# Designing a minibinder against MioC

The target is the FMN-binding protein MioC from Paraglaciecola sp.

Target sequence: MAKFEIVVGSVLGATEYVADAVQEVLTENQHTSTIHLTPKLSELDENATWIICSSTHGAGDLPENIEPFSKELLAKQFLNTNFIVIGLGDSSYDTFCYGANKLEMLMTNTGAKQLIPAMHIDVLNHPVPENIAVEYLETYLKNSNLG

Starting binder: NEKEEEIKEETEKFLEFIEELFEVLFELILELKEMIESGEASEEKINKIISRILFAIFQIFNAIEKYLDFMEEMRKQ

Backbone model:
């Protein structure tokens, strides 16, 4: 039984469906989690595993709801924090998953440990992106003895 | 020829993708209908599924646009 913090950067709510599906998988595997739609660093447990789910806004920018969180990460250290990144993007743009990639870089710069390679979900090829996120997380949980 | 095979393959992929998106869209619409008929769903929950429906419609539009761009490129060859 482990604790997770699900951090959401979303433009239109599709990423919220991914976050809901992720939380459901965690609950089914006897874990606890909190979904943060207006993430504030002070509200996250530094000793938990953070699952960062983000889409990309505009020409490669972070969604507005997560931009303050990204600024809080600057010059911070989280040496006991583990994280996973799930990105949603549209492969017809040069900026495919740039929002998730920026968050991945920011988390890495804090000294946090990335547990597995980031997942980049192309919504042009996956009508139900939340199913892709579920498969990814279930594989992680099984391989880590958490599922 | 290879051009005709490429067009056929891309058209089949496009049609399969569109068919799956319409299935997703219809399931979302049915879920929304049940939420409204139950009278028990919150405004927040209803707005969330409407946003997901709009996203599915956006995916359909983008797929069509990508397919039309592909066909235009094939015509120029």
């Amino acid at each position: 039984m482990a604790k997770f913090e699900i951090v959401v950067g979303s433009v239109l709510g599709a990423t919220e469906y991914v976050a809901d599906a992720v939380q459901e998988v965690l609950t089914e595997n006897q874990h606890t989690s909190t979904i943060h739609l207006t993430p504030k660093l002070s509200e996250l447990d530094e000793n938990a595993t953070w699952i960062i789910c983000s889409s990309t806004h505009g020409a490669g920018d972070l969604p507005e709801n997560i931009e303050p969180f990204s600024k809080e990460l600057l010059a911070k250290q989280f040496l006991n924090t583990n994280f996973i990144v799930i990105g949603l993007g549209d492969s017809s743009y040069d900026t495919f998953c740039y929002g998730a990639n920026k968050l991945e870089m920011l988390m890495t710069n804090t000294g946090a440990k990335q547990l597995i390679p980031a997942m980049h979900i192309d919504v042009l090829n996956h009508p139900v992106p939340e199913n892709i996120a579920v498969e990814y997380l279930e594989t992680y949980l099984k391989n880590s003895n958490l599922g | 020829n290879e051009k005709e095979e490429e067009i056929k393959e891309e058209t089949e992929k496009f049609l399969e993708f569109i068919e799956e998106l319409f299935e997703v869209l219809f399931e979302l619409i049915l879920e929304l209908k049940e939420m409204i008929e139950s009278g028990e769903a919150s405004e927040e929950k209803i707005n969330k599924i409407i946003s997901r429906i709009l996203f599915a419609i956006f995916q359909i539009f983008n797929a069509i646009e990508k397919y039309l761009d592909f066909m235009e490129e094939m015509r120029k060859q």

All structures and binding effects here are computed, and only experiments could confirm them.

## The target's charged residues and the loop around Pro127

Design 1 changes the starting binder, our initial template, by Glu20→Ser, Leu21→Ile and Arg52→Tyr. Glu20 and Leu21 rest on target Pro127, while Arg52 lies against target Tyr17 and forms a salt bridge with its Glu130. Do these changes weaken the interaction?

Prediction: Yes, they weaken it, and the template stays. No reliable pose emerges. Tyrosine lacks the charge for the Glu130 bridge, which may be part of the cost.

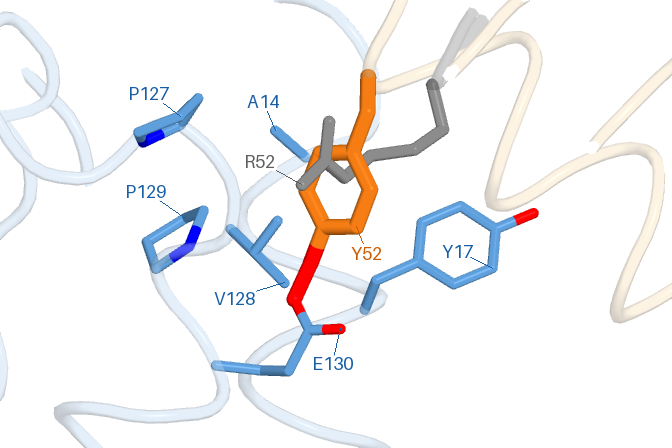
Binder Arg52→Tyr near target Tyr17 and Glu130, with the old side chain gray, the new one orange and target residues blue. Throughout, dashed lines are the polar contacts of just the one model drawn; the text counts only contacts that most of the models share.

Design 2 brings Ser51→Asn, Asn62→Lys and Lys66→His. Ser51 sits against target Leu12, Asn62 grazes target Asp90 and Leu124, and Lys66 brushes that same leucine. Tighter or looser binding?

Prediction: Tighter, and this becomes the template. Lys62 forms a salt bridge with target Asp90 and a hydrogen bond to its Tyr93. Asn51 only skims target Gly13 and His66 has no lasting partner, so the long, positive lysine is the likeliest contributor.

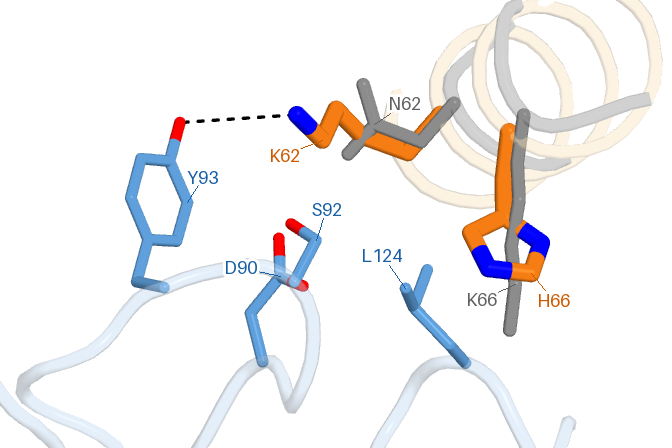
Binder Asn62→Lys and Lys66→His beside target Asp90, Ser92, Tyr93 and Leu124.

Design 3 introduces Asn1→Met, Glu44→Arg and Ile60→Met, at positions with no steady hold on the target. Is this likely to make the binder stickier?

Prediction: Yes, likely stickier, and all three carry forward. Arg44 pairs with target Glu16, while neither methionine engages. Binder Leu28 also settles on target Tyr17, and binder Asn51 on target Leu12. Turning a negative charge positive near a glutamate plausibly helps.

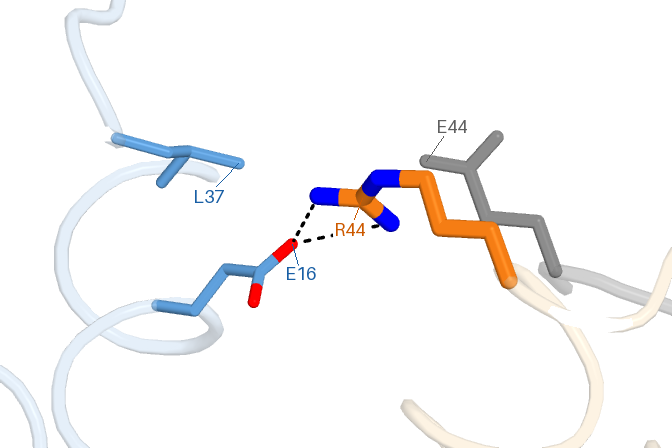
Binder Glu44→Arg with target Glu16 and Leu37.

Design 4 makes Phe17→Leu and Arg44→Leu. Phe17, on the binder's first helix, covers the target loop from Leu124 to Pro127, and Arg44 bridges to target Glu16. Which word fits this variant's binding: stronger or weaker?

Prediction: Weaker, so the template stands. Leu17 reaches only target Pro127, and Leu44 holds nothing. Binder Lys48 loses target Glu16 and binder Asn51 loses target Leu12, although binder Arg52 gains a backbone hydrogen bond to target Pro127. Both the broad ring and the charge are probably missed.

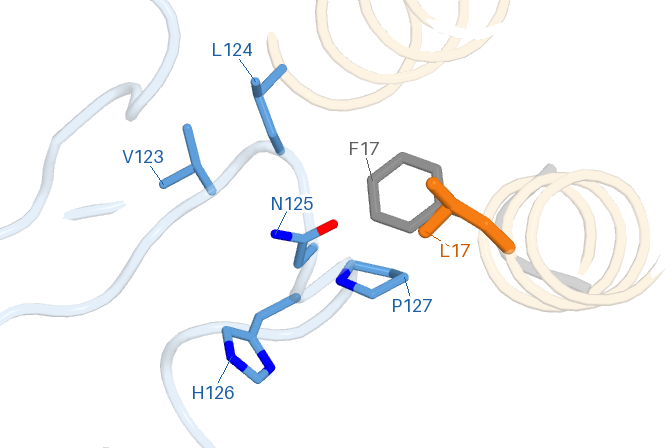
Binder Phe17→Leu against the target stretch from Val123 to Pro127.

## Target Leu12 and the backbone around Val123

Design 5 combines Glu20→Tyr, Asn51→Ile and Arg52→Asn. The outgoing residues touch target Pro127, Leu12, and Tyr17 with Glu130, respectively. Does this weaken the interaction?

Prediction: Yes, severely, and we keep the template. The binder adopts a different pose, with Tyr20 on target Lys102 and Leu106, and neither Ile51 nor Asn52 in steady contact. Losing the arginine may help unseat it.

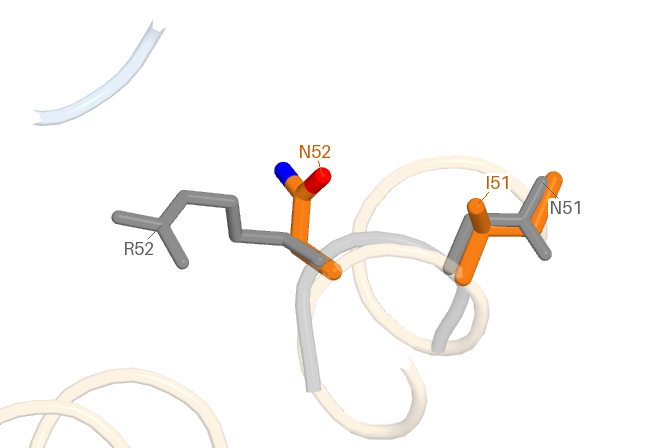
Binder Arg52→Asn and Asn51→Ile, with the old binder laid onto the new pose and no target residue near enough to draw.

Design 6 carries Leu21→Tyr and Asn51→Gln. Leu21 leans on target Pro127, and Asn51 on target Leu12. Tighter or looser?

Prediction: Much looser, and both changes are dropped. The binder finds no dependable placement. Tyrosine may fit poorly where leucine meets the proline, but there are no trustworthy contacts to settle the cause.

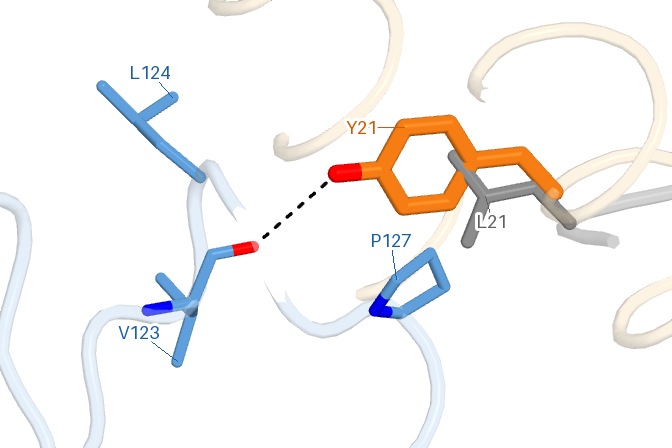
Binder Leu21→Tyr near target Val123, Leu124 and Pro127.

Design 7 makes Arg44→Tyr, Phe55→Tyr and Gln59→Val, all on the binder's second helix. Arg44 pairs with target Glu16, Phe55 contacts target Leu12, Ala14 and Val123, and Gln59 hydrogen-bonds to the target backbone at Val123, His126 and Pro127. Is the binder likely to be stickier?

Prediction: No, likely less sticky, and the template holds. Tyr44 offers target Glu16 only a hydrogen bond, Tyr55 loses target Leu12, and Val59 merely rests on target Val123. Binder Lys62 trades target Ser92 and Leu124 for packing on Tyr93. A valine side chain cannot hydrogen-bond, which probably matters facing exposed backbone.

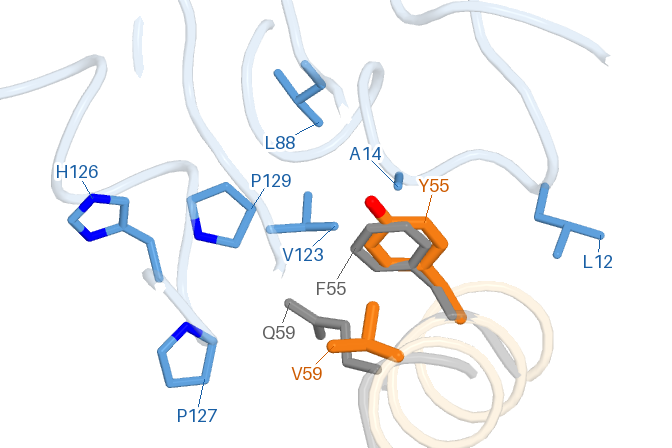
Binder Phe55→Tyr and Gln59→Val among target Leu12, Ala14, Val123, His126 and Pro127.

Design 8 introduces Ala56→Ser and Ala63→Lys. Neither alanine, both on the second helix, keeps contact with the target. Stronger or weaker binding?

Prediction: Stronger, giving a new template. Lys63 hydrogen-bonds to target Asn125 and the backbone of target Leu124, while Ser56 stays unengaged. Binder Val24, Phe55 and Gln59 gain packing on target Val128, Pro129 and Pro127, respectively, though binder Lys62 lets go of target Ser92 and Leu124. Lysine's reach to polar groups that alanine cannot touch is the likely benefit.

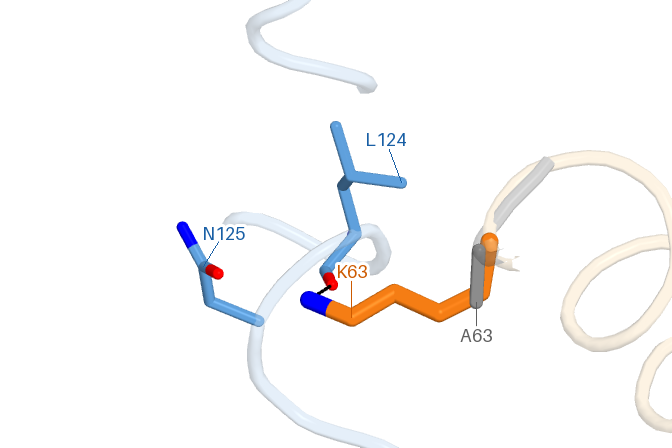
Binder Ala63→Lys beside target Leu124 and Asn125.

Design 9 combines Phe17→Gln, Val24→Ile and Gln59→Leu. Phe17 spans target Leu124 to Pro127, Val24 meets target Val128, and Gln59 bonds to the target backbone at Val123 and His126 while touching Pro127. Does this weaken the interaction?

Prediction: Yes, greatly, and the template is retained. No convincing complex forms. Removing both an aromatic surface and a hydrogen-bonding amide probably undermines the grip on this loop.

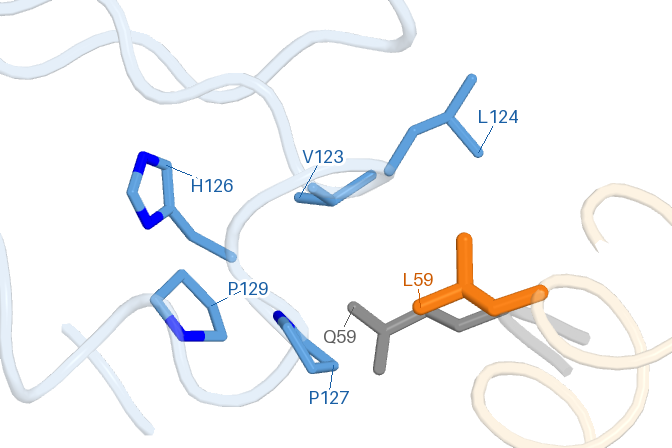
Binder Gln59→Leu near target Val123, His126 and Pro127.

## Target Glu16, Asp20, Asp90 and Glu130

Design 10 brings Leu21→Phe, Lys48→Glu and Ile49→Lys. Leu21 rests on target Pro127. Lys48 lies along target Glu16 and Tyr17, with salt bridges to Glu16 and Asp20, and Ile49 grazes that tyrosine. Tighter or looser?

Prediction: Far looser, so none is kept. Glu48 puts a negative charge beside target Asp20, while Phe21 and Lys49 only brush target Pro127 and Tyr17. Binder Arg44 loses its bridge and binder Phe17 loses target His126, though binder Arg52 gains a backbone bond to target Pro127. Repulsion at this acidic patch is the likeliest explanation.

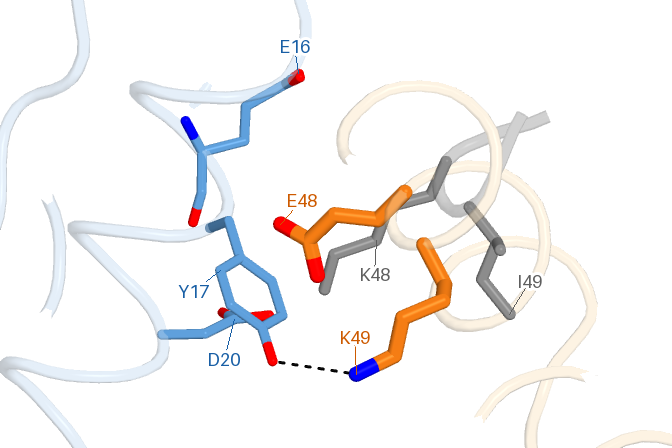
Binder Lys48→Glu and Ile49→Lys facing target Glu16, Tyr17 and Asp20.

Design 11 makes Glu20→Arg, Ile49→Leu and Lys62→Arg. Glu20 touches target Pro127 and Val128, Ile49 skims target Tyr17, and Lys62 lies against target Tyr93 and hydrogen-bonds to it. Is this likely to make the binder stickier?

Prediction: No, likely about unchanged, and the template stays. Arg62 bridges to target Asp90, bonds to its Ser92 and still rests on its Tyr93. Arg20 keeps only target Pro127, Leu49 remains marginal, and binder Val24 loses target Val128. The gains and losses may cancel.

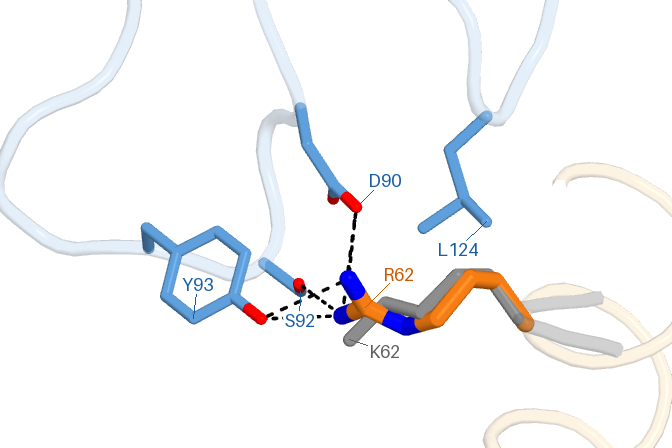
Binder Lys62→Arg with target Asp90, Ser92 and Tyr93.

Design 12 combines Asn51→Trp, Arg52→Ile and Lys62→Arg. Asn51 meets target Leu12, Arg52 lies on target Ala14 and Tyr17 and pairs with Glu130, and Lys62 engages target Tyr93. Stronger or weaker?

Prediction: Much weaker, and we return to the template. Trp51 still meets target Leu12, and Arg62 repeats its contacts from design 11. Ile52 keeps the packing without the salt bridge, and binder Phe55 loses target Pro129. Since Arg62 appears tolerated, suspicion falls on the missing charge or the bulky tryptophan.

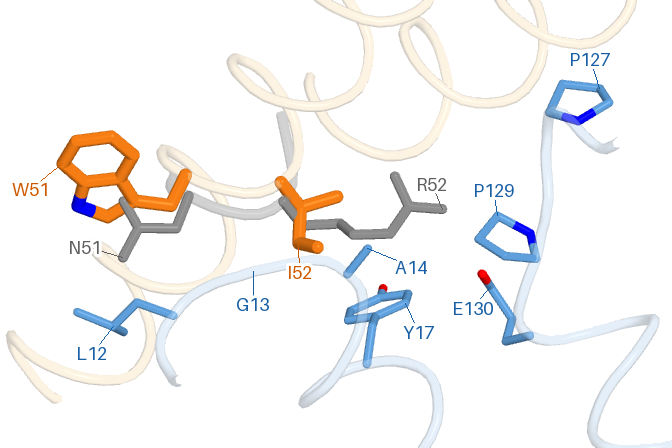
Binder Arg52→Ile and Asn51→Trp near target Leu12, Ala14, Tyr17 and Glu130.

## Between target Tyr17 and the Val123 loop

Design 13 carries Phe17→Gln, Arg52→Leu and Lys63→Ser. Phe17 covers target Leu124 to Pro127, Arg52 holds target Ala14, Tyr17 and Glu130, and Lys63 bonds to target Leu124 and Asn125. Does this weaken the interaction?

Prediction: Yes, sharply, and the changes are discarded. The pose becomes uncertain. A ring, a salt bridge and a long hydrogen-bond donor go together, so we cannot divide the loss among them.

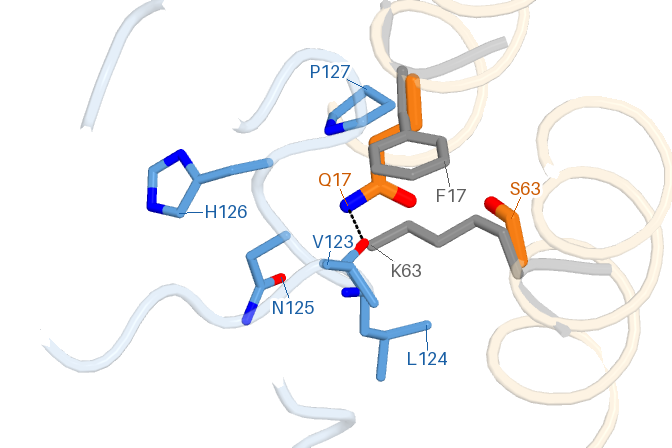
Binder Phe17→Gln and Lys63→Ser along target Val123 to Pro127.

Design 14 introduces Leu28→Val, Asn51→Arg and Gln59→Arg. Leu28 touches target Tyr17, Asn51 touches target Leu12, and Gln59 bonds to the target backbone at Val123 and His126 and rests on Pro127. Tighter or looser?

Prediction: Looser by a wide margin, leaving the template in place. The shorter Val28 loses contact. Arg59 bonds to the target backbone at His126 and Pro127, but only packs against Val123. Arg51 keeps target Leu12 and bridges to target Glu16, while binder Arg44 and Lys48 both lose that glutamate. The added charge seems to displace existing partners.

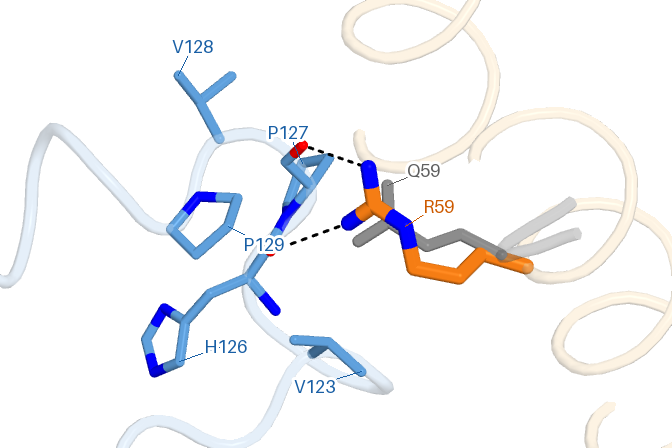
Binder Gln59→Arg beside target Val123, His126 and Pro127.

Design 15 makes Phe22→Leu, Arg52→Tyr and His66→Phe. Phe22 has no steady target partner, Arg52 contacts target Ala14, Tyr17 and Glu130, and His66 rests on target Leu124. Is the binder likely to be stickier?

Prediction: No, likely far less sticky, and the template remains. Tyr52 touches the same three residues, but with a hydrogen bond replacing the salt bridge. Leu22 and Phe66 hold nothing, and binder Phe17 loses target His126. A neutral hydroxyl may be a poor substitute for arginine's charge, though the other changes could contribute.

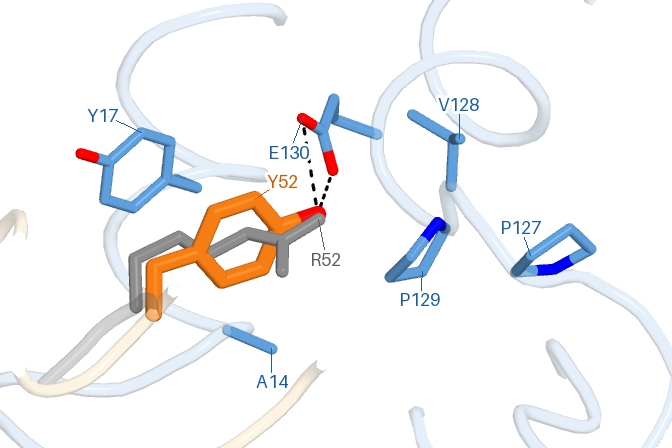
Binder Arg52→Tyr among target Ala14, Tyr17, Pro129 and Glu130.

Design 16 combines Arg52→Ala, Phe55→Trp and Lys62→Glu. Arg52 holds target Ala14, Tyr17 and Glu130, Phe55 nestles among target Ala14, Val123 and Pro129, and Lys62 engages target Tyr93. Stronger or weaker?

Prediction: Far weaker, and nothing carries forward. No pose can be trusted. Two positive charges disappear near acidic target residues, and tryptophan may not fit the space phenylalanine fills.

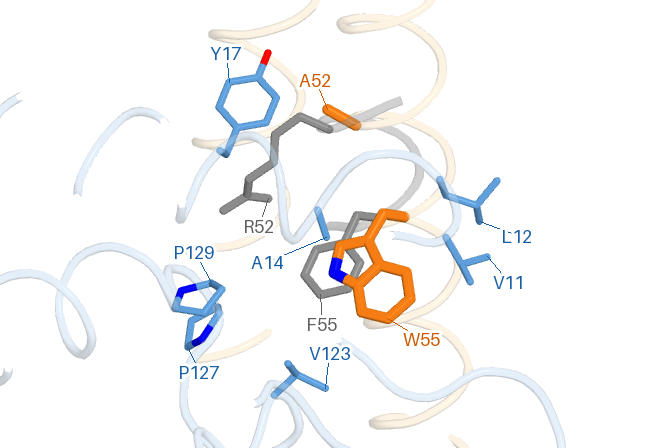
Binder Phe55→Trp and Arg52→Ala near target Ala14, Tyr17, Val123 and Pro129.

Design 17 brings Glu31→Asp, Met35→Lys and Asn51→Tyr. Glu31 and Met35, on the first helix, have no lasting target contact, while Asn51 meets target Leu12. Does this weaken the interaction?

Prediction: No, the interaction tightens, and this becomes the template. Tyr51 lies on target Leu12, Asp31 and Lys35 stay unengaged, and binder Lys62 regains a hydrogen bond to target Ser92. A flat ring may cover the leucine well. Yet tryptophan here, with different companions, fares badly, and the contacts do not fully explain the gain.

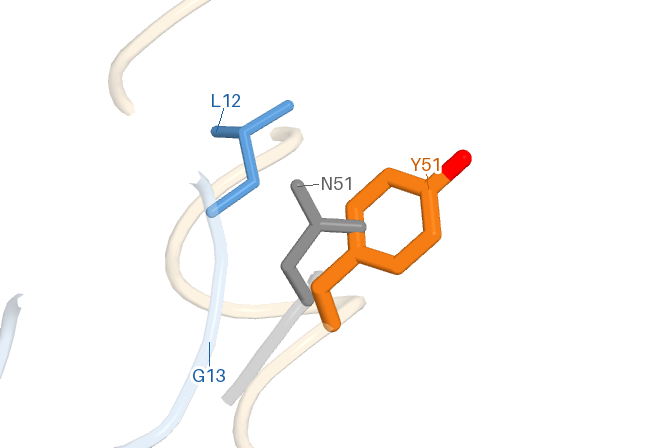
Binder Asn51→Tyr beside target Leu12 and Gly13.

Design 18 makes Arg52→Met, Phe55→Leu and Lys63→Val. Arg52 contacts target Ala14, Tyr17 and Glu130, Phe55 contacts target Ala14, Val123 and Pro129, and Lys63 bonds to target Leu124 and Asn125. Tighter or looser?

Prediction: Much looser, so the template is unchanged. The binder has no well-defined position. These nonpolar replacements probably cannot make up for the lost salt bridge, ring and hydrogen bonds.

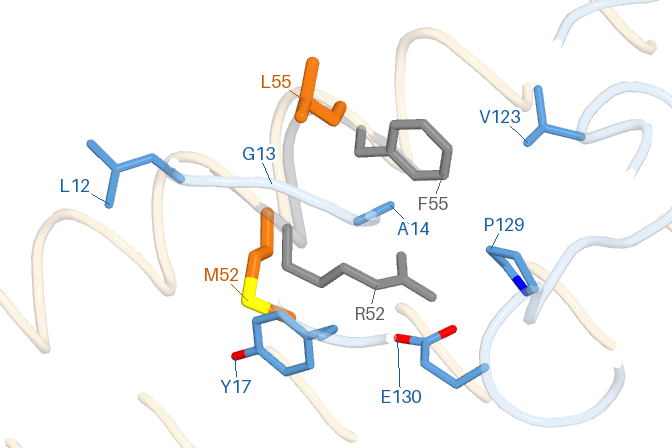
Binder Arg52→Met and Phe55→Leu, laid onto the earlier design's pose, near target Ala14, Tyr17, Val123 and Glu130.

## The interface as a whole

Design 17 is the best overall, with a confidently modelled interface and predicted binding far better than the starting binder's. It accumulates the changes from designs 2, 3, 8 and 17, with tyrosine superseding asparagine at position 51.

Final binder: MEKEEEIKEETEKFLEFIEELFEVLFELILDLKEKIESGEASERKINKIIYRILFSIFQMFKKIEHYLDFMEEMRKQ

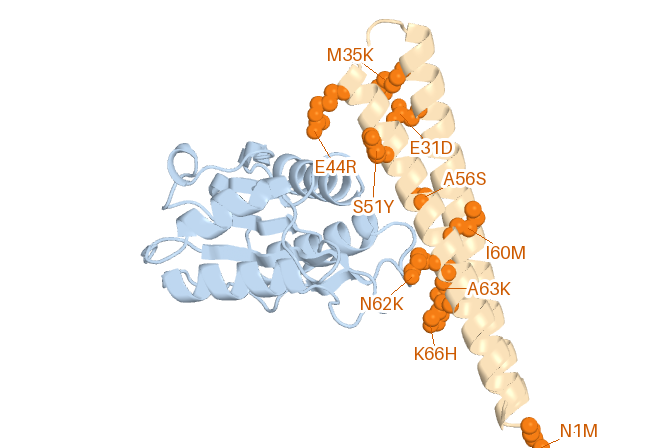
The final complex, with the target pale blue, the binder pale orange and side chains that differ from the start as orange spheres.

What does this target want? Because changes come in groups, each preference is an inference. The predictions favor positive side chains facing its acids: binder Arg44 and Lys48 at target Glu16 and Asp20, and binder Arg52 at target Glu130. Every design replacing Arg52 is predicted to bind less well. Binder position 62, near target Asp90 and Ser92, appears to accept lysine or arginine.

On the nonpolar surfaces, the predictions favor binder Phe17 and Leu21 at the target's Pro127 loop, binder Phe55 among target Ala14, Val123 and Pro129, binder Leu28 on target Tyr17, and binder Tyr51 on target Leu12. The loop's polar groups call for hydrogen-bonding side chains, supplied by binder Gln59 and Lys63.

The predictions argue against a negative charge at binder position 48, nonpolar replacements at 52 or 59, resizing the ring at 55, and an extra arginine that competes for an already paired target glutamate.